User: The target is a DUF2922 domain-containing protein from Sporolactobacillus, possibly a single domain of it: MKRLNLVFLNQQGKSVTLTLNDPVEPADPAAIKAAMAEIVTQNVFISTGGELTQAKSARISENITTPISIA

The starting binder is a nanobody: QVQLQESGGGLVQPGGSLTLSCAASGYTDNIIMSGWFRQAPGKENEGVAAIYVKYGATTYADSVKGRFTISRDNAKDTVYLRMNSLKPEDTAIYYCASRDRKSRKRGGFDYWGQGTQVTVSS

Modelled complex:
């Protein structure tokens, strides 16, 4: 399962990550930047560190598990 | 103009699971974010999980990552918190909250439910 991690800074300068599962691929950097700007503009408050103040970074991550038989 | 009603709280043993529901009614089309907060006796209100409705983007407090899952059923205007691997430290009154697109508050949430008690026996 791939995850799109949207990393923001809050009012205390701490990182807050919002995550989407199964992102649309290939990634569209302009669309991601616009969505992050929208989320900041909506002035969302989801941590003890206050409102999100700016977009910091975005990345796609994926965990890959390959079973190894020991039977 | 939006009413939130939590349900699904109760008493559970450590390691157990519960799913909380938060049904929204009224003028729900302007809800942009929903979340769960909790308050244990003698502690401040703590954000637990939130979901940004338009994109389905989620975030969690570090203390609940990997154990709790927030989700939303847009057709029912209902937000869920599935809580697994519950610990005594998770004992609290859990509140559903939602933020209106047109909110003029400096951050925060506009609509709050009455709360539902979750008790994890030690």
């Amino acid at each position: 399962m791939k995850r799109l991690n949207l990393v923001f800074l809050n009012q205390q300068g701490k990182s807050v990550t919002l995550t989407l599962n199964d992102p649309v691929e290939p990634a569209d950097p302009a669309a991601i930047k616009a969505a992050m700007a929208e989320i900041v503009t909506q002035n969302v408050f989801i941590s003890t560190g206050g409102e999100l103040t700016q977009a910091k970074s975005a990345r796609i991550s994926e965990n890959i598990t390959t079973p190894i038989s020991i039977a | 103009q939006v009413q939130l009603q939590e349900s699904g709280g109760g008493l559970v043993q450590p390691g157990g699971s519960l799913t909380l529901s938060c049904a929204a009614s009224g003028y729900t089309d302007n809800i942009i974010m929903s979340g769960w907060f909790r308050q244990a006796p003698g502690k401040e209100n703590e954000g637990v999980a939130a979901i940004y409705v338009k994109y389905g983007a989620t975030t969690y407090a570090d203390s609940v990552k990997g154990r709790f899952t927030i989700s939303r059923d847009n057709a029912k205007d209902t937000v869920y918190l599935r809580m697994n691997s519950l610990k005594p430290e998770d004992t609290a009154i859990y509140y559903c909250a939602s933020r209106d697109r047109k909110s003029r508050k400096r951050g925060g949430f506009d609509y709050w439910g009455q709360g539902t008690q979750v008790t994890v026996s030690s």

Where does it sit?

Expert: The modelled site spans a target strand around Thr17 to Leu20, a helix bearing Ala35, Glu38, Ile39 and Gln42, and a loop containing Val44 and Ile46. The binder's CDR2 meets the strand and helix, while CDR1 and CDR3 reach Gln42 and the loop. Numbering is sequential along each chain, not an antibody scheme. All structures and outcomes here are computed rather than measured.

User: How does K54Y alter the interaction?

Expert: The predicted interaction is diminished, so the starting design stays. Binder Lys54 in CDR2 forms a salt bridge with target Glu38. With tyrosine, the candidate has no reliable placement, possibly because that charge pairing is gone.

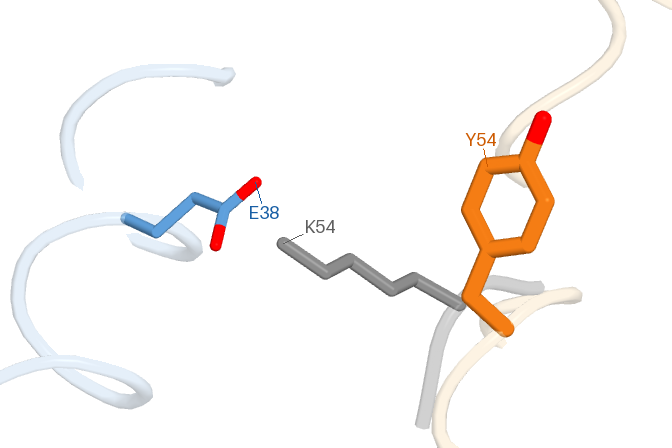
K54Y beside target Glu38, with the old side chain gray, the new one orange and the target's residues blue. Only one of the repeated predictions is pictured each time, with dashes for its possible hydrogen bonds; the description keeps to bonds found in a majority of the models.

User: Does Y55N weaken binding?

Expert: Yes, it is predicted to, and tyrosine stays. Binder Tyr55 lies against target Ala35, Glu38 and Ile39 and hydrogen-bonds to Glu38. Asparagine is probably too short to do the same, and its docking is uncertain.

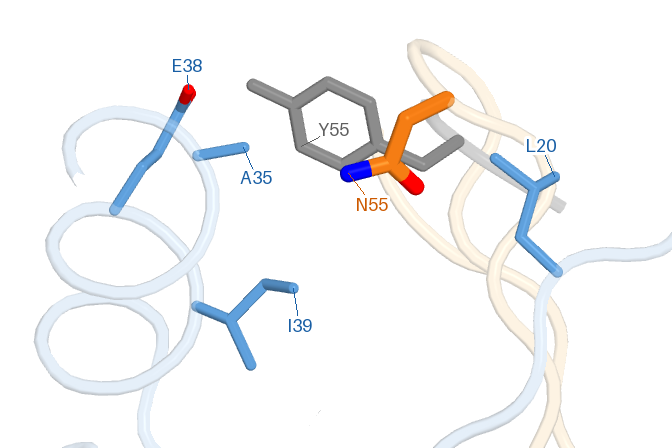
Y55N with target Leu20, Ala35, Glu38 and Ile39.

User: What do M33S, Y52I, T58I and F109R together do to affinity?

Expert: They raise predicted affinity, making this the best design so far. The binder shifts, and its Ile52 contacts target Ile39 and Val44, giving up tyrosine's hydrogen bond to Glu38. Binder Ser33 retains target Val44 but loses Ile46, and binder Ile58 keeps the backbone pairing with target Thr19. In CDR3, Arg109 loses phenylalanine's contact with target Ile46, while binder Lys102 gains target Thr41 and Gln42. No single mutation can take the credit.

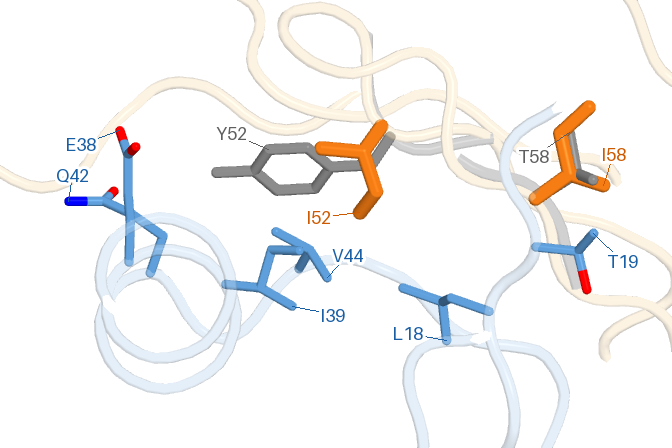
Y52I and T58I with target Thr19, Glu38, Ile39 and Val44.

User: How do S33I, I52V, K54R and D110F alter that design's interaction?

Expert: They diminish it in the prediction and are dropped. Binder residue 33 moves from target Val44 to Phe45. Binder Val52 loses target Ile39 and Val44 and only grazes Leu18. The binder's Arg54 preserves the salt bridge, while its Phe110 loses a faint contact with target Phe45. Poorer hydrophobic packing may contribute.

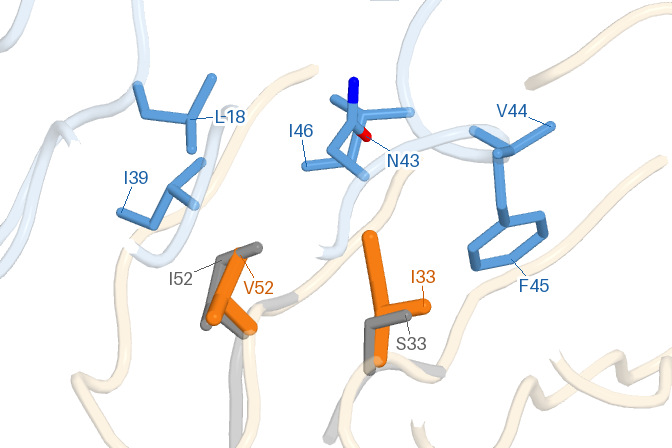
S33I and I52V with target Leu18, Ile39, Val44 and Phe45.

User: Does S34M weaken binding?

Expert: No, predicted binding looks about the same, and serine stays. Neither side chain at this CDR1 position engages the target steadily, although binder Ile52 picks up target Ile46.

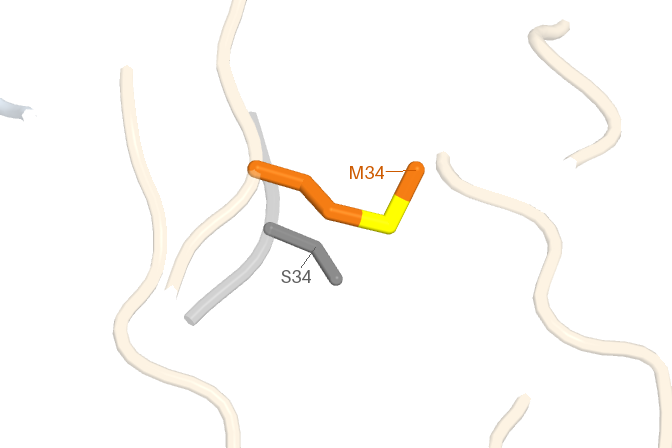
S34M, with no target residue near enough to draw.

User: What does G108T do to affinity?

Expert: It lowers computed affinity, so glycine stays. Binder Gly108 in CDR3 has no stable contact, and threonine merely brushes target Ile46. The binder shifts, its Arg106 and Gly107 gaining target Glu51 while its Lys102 loses contacts with target Thr41 and Gln42. Glycine's flexibility may suit this loop.

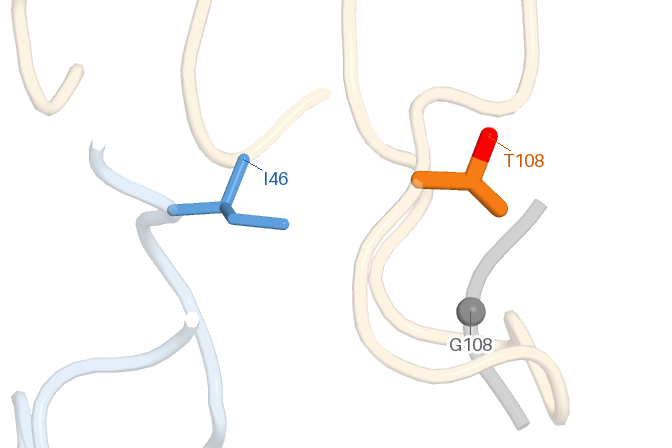
G108T near target Ile46, with the old binder laid onto the new pose.

User: How does R99H alter the interaction?

Expert: The modelled interaction is diminished, and arginine stays. Binder Arg99 in CDR3 hydrogen-bonds to the target's Asn43 backbone and rests against its Phe45. Histidine meets target Gln42 instead, perhaps for lack of reach. In the shifted pose, binder Arg109 gains target Val44, but binder Ile32 and Lys102 lose contacts.

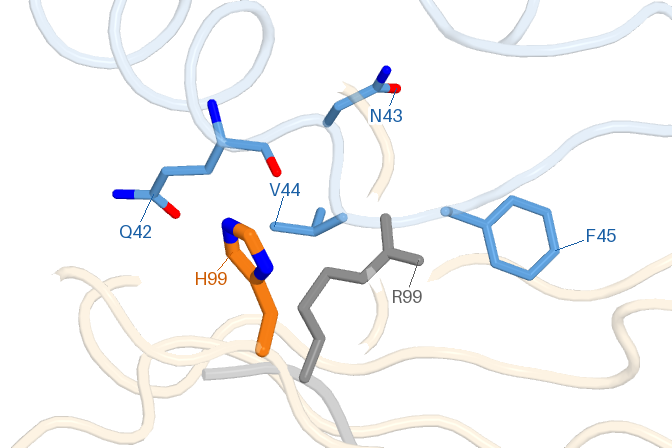
R99H with target Gln42, Asn43, Val44 and Phe45.

User: Does I58E weaken binding?

Expert: No, it looks essentially unaffected in the prediction, and isoleucine stays. Both residues pair with target Thr19 through the backbone, which probably explains why such different side chains are tolerated.

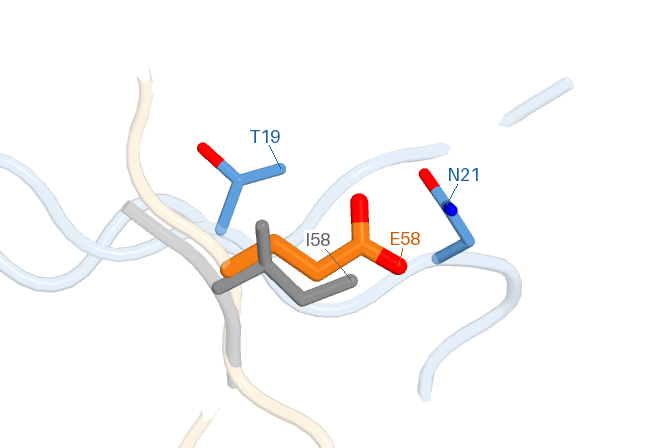
I58E with target Thr19 and Asn21.

User: What do I32A, S33I, I52Y and K102N do to affinity?

Expert: They lower expected affinity, and the candidate is dropped. Beforehand, binder Ile32, Ser33 and Ile52 all touch target Val44, and binder Lys102 hydrogen-bonds to target Thr41 and Gln42. Afterwards, there is no dependable pose from which to assign blame.

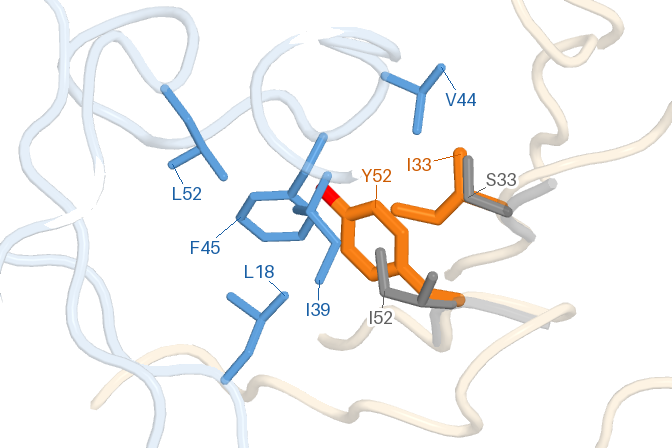
I52Y and S33I with target Leu18, Ile39, Val44 and Phe45.

User: How does A50V alter the interaction?

Expert: The predicted interaction is enhanced, and this becomes the best design so far. Binder Val50 in CDR2 touches target Phe45, as alanine does, and its extra methyl groups plausibly fill that hydrophobic patch better. Binder Ile52 also gains Phe45, and framework Phe37 reaches target Ser47 and Thr48, though binder Tyr55 and Lys102 lose some packing.

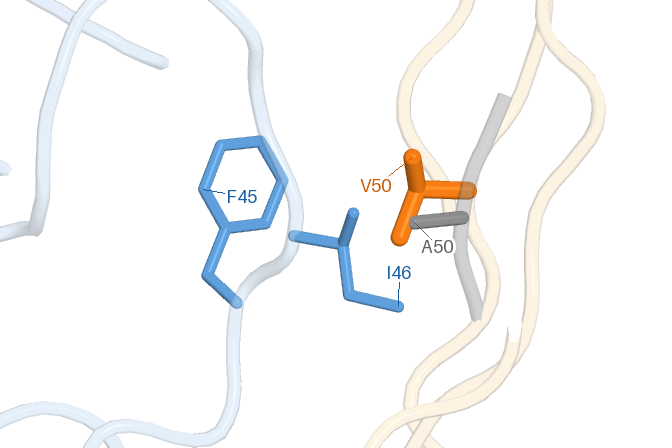
A50V with target Phe45 and Ile46.

User: Does Y55N weaken binding in this new background?

Expert: Yes, predicted binding falls sharply, so tyrosine stays. Binder Tyr55 covers target Ala35 and Ile39 and hydrogen-bonds to Glu38. Asparagine again leaves the docking unresolved, suggesting that a small polar group cannot anchor the binder on this helix.

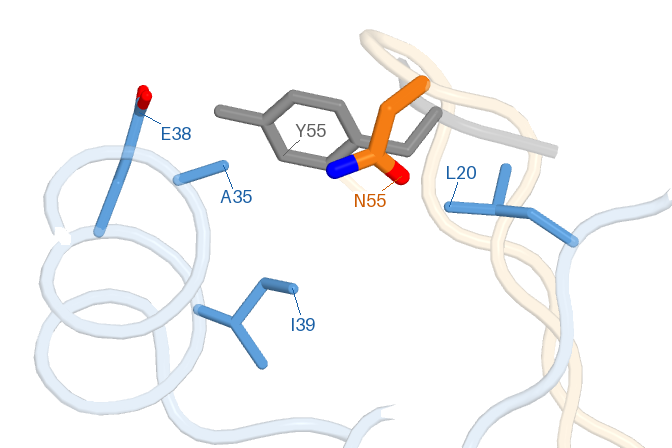
Y55N beside target Leu20, Ala35, Glu38 and Ile39.

User: What do I32L, I52E, A57S and R99W do to affinity?

Expert: They greatly lower predicted affinity, and none is kept. Binder Ile32 and Ile52 contact target Val44, and binder Ala57 meets target Leu20. Binder Arg99 now bonds to the target loop's backbone and forms a salt bridge with its Glu51. The candidate has no trustworthy pose. Burying an acid and removing arginine's bonds could both contribute.

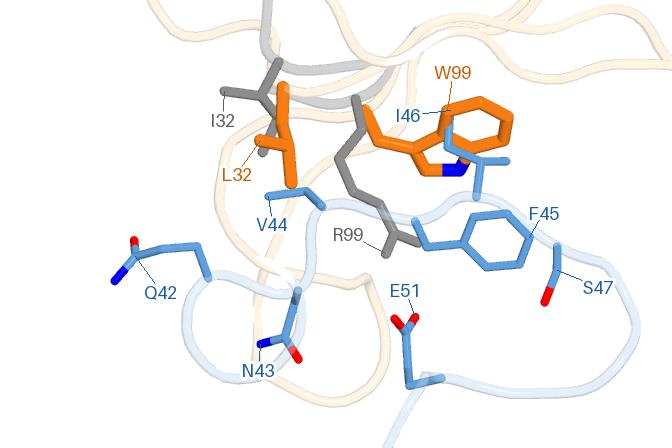
R99W and I32L laid onto the earlier design's pose, with target Asn43, Val44, Phe45 and Glu51.

User: How do S33L, K54R, A57K and I58F alter the interaction?

Expert: The computed interaction is greatly diminished, and all are dropped. The original residues engage the target's Val44 backbone, Glu38, Leu20 and Thr19 backbone, respectively. Every replacement is larger, so crowding is plausible, but the placement is too uncertain to tell.

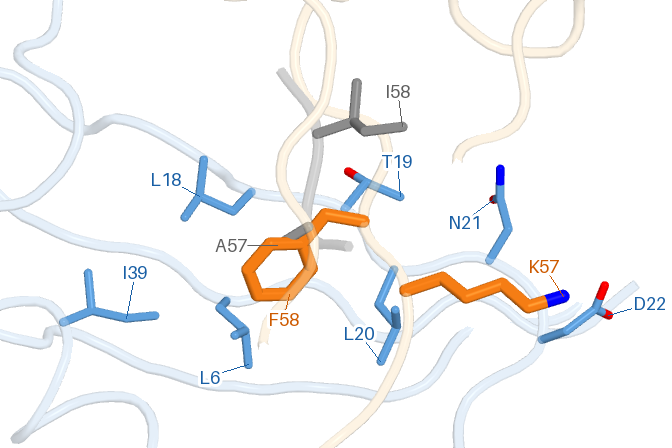
I58F and A57K with target Leu18, Thr19, Leu20 and Asn21.

User: Do S33Y, I52E, Y55M and R99F weaken binding?

Expert: Yes, severely in the prediction, so none carries forward. They remove the binder side chains that hydrogen-bond to the target loop's backbone and Glu38, and put a charge where binder Ile52 meets target Val44 and Phe45. No convincing pose emerges, and the effects cannot be separated.

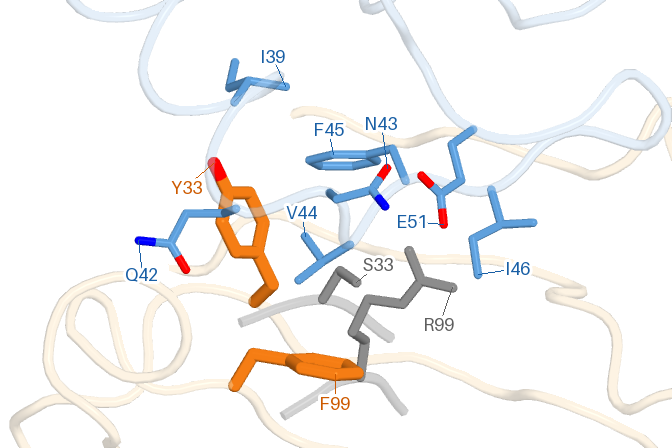
S33Y and R99F with target Asn43, Val44, Phe45 and Glu51.

User: What does Y55F do to affinity?

Expert: It lowers modelled affinity greatly, and tyrosine stays. Phenylalanine keeps the ring that covers target Ala35 and Ile39, yet the candidate cannot be placed reliably. Only the hydroxyl is missing, which suggests that its hydrogen bond to target Glu38 matters.

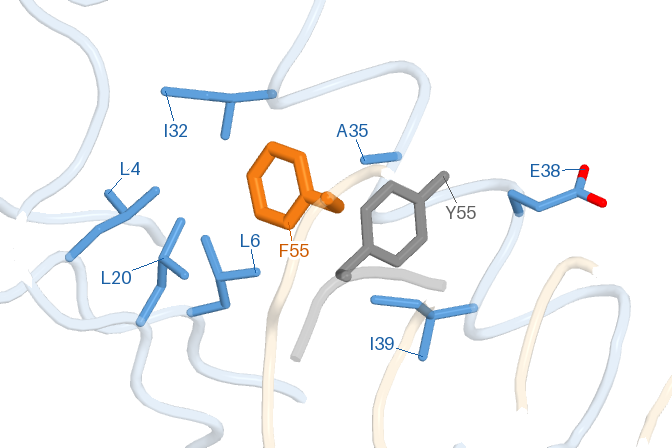
Y55F with target Leu20, Ala35, Glu38 and Ile39.

User: How does I32A alone alter the interaction?

Expert: The predicted interaction is greatly enhanced, giving a new best design so far. Binder Ala32 in CDR1 still touches target Val44, while binder Ile52, Tyr55 and Arg99 gain packing against target Leu18, Glu38 and Phe45, respectively. The smaller side chain may let the binder settle closer. This mutation also appears in an earlier losing combination, so a group can hide a useful change.

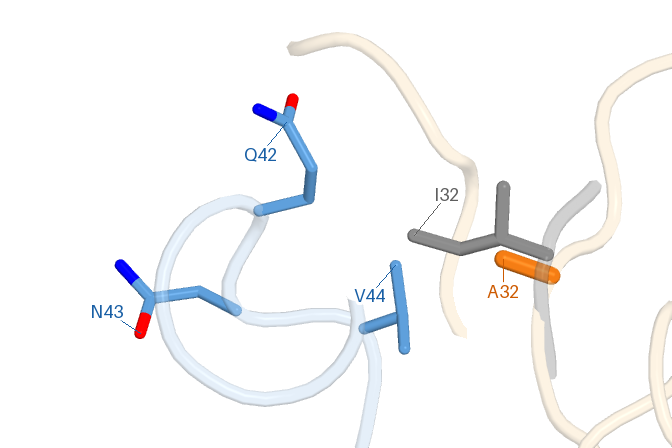
I32A with target Gln42, Asn43 and Val44.

User: Do V50A, I58T, G108T and R109Y weaken binding?

Expert: Yes, by a large predicted margin, and they are dropped. Binder Ala50 keeps target Phe45 but loses Ile46, while binder Thr58 adds a hydrogen bond to target Thr19. Binder Arg109 by now bonds to the target's Gln42 and Asn43 backbones, whereas its replacement, like binder Thr108, only skims the loop. The pose shifts, costing binder Ser33 and Phe37 contacts too. No one mutation is isolated as the cause.

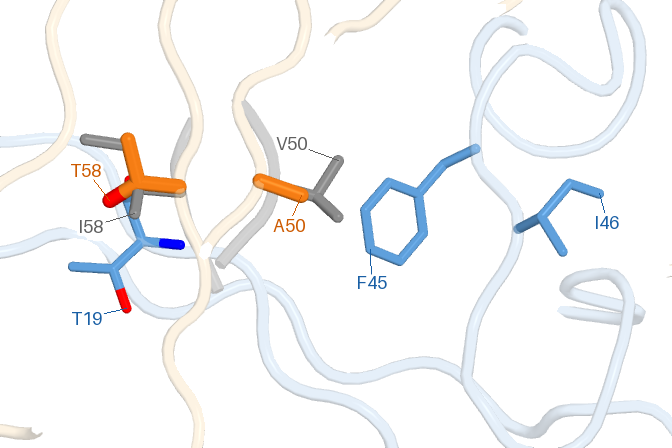
I58T and V50A with target Thr19, Phe45 and Ile46.

User: Which design is best overall?

Expert: The one carrying I32A, M33S, A50V, Y52I, T58I and F109R, with a confidently modelled interface and far better predicted binding than the start: QVQLQESGGGLVQPGGSLTLSCAASGYTDNIASSGWFRQAPGKENEGVAVIIVKYGAITYADSVKGRFTISRDNAKDTVYLRMNSLKPEDTAIYYCASRDRKSRKRGGRDYWGQGTQVTVSS

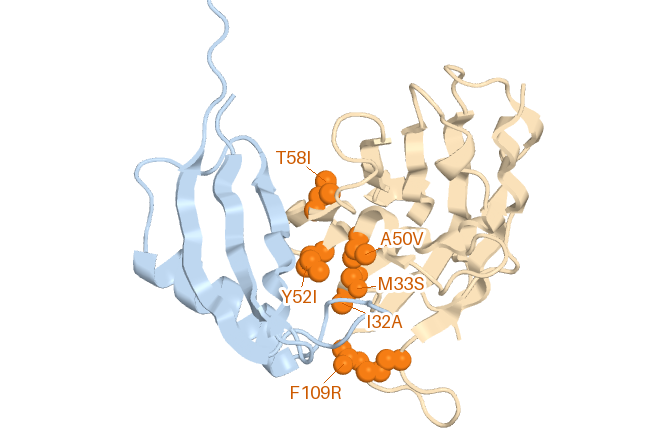
The final complex, with the target pale blue, the binder pale orange and the side chains that differ from the start as orange spheres.

User: What does this target want from a binder?

Expert: At the target helix, the predictions favor binder Tyr55, with both ring and hydroxyl, and a positive Lys54 beside target Glu38. Along the target strand, binder residue 58 pairs through its backbone and tolerates isoleucine or glutamate, flanked by Ala57 and Thr59.

At the target's hydrophobic Val44 to Ile46 stretch, they favor small binder residues, Ala32 and Ser33, alongside the branched, nonpolar Val50 and Ile52. Binder Arg99 and Arg109 supply long hydrogen-bond donors to the target backbone, and framework Phe37 and Trp112 rest against target Thr48. Support for binder Ser33, Ile52 and Arg109 comes only from combined mutations.

The predictions argue against replacing binder Tyr55, Arg99 or Gly108, or removing the charge at 54. Less certainly, they disfavor an acid at binder position 52 and bulky side chains at 33 or 57.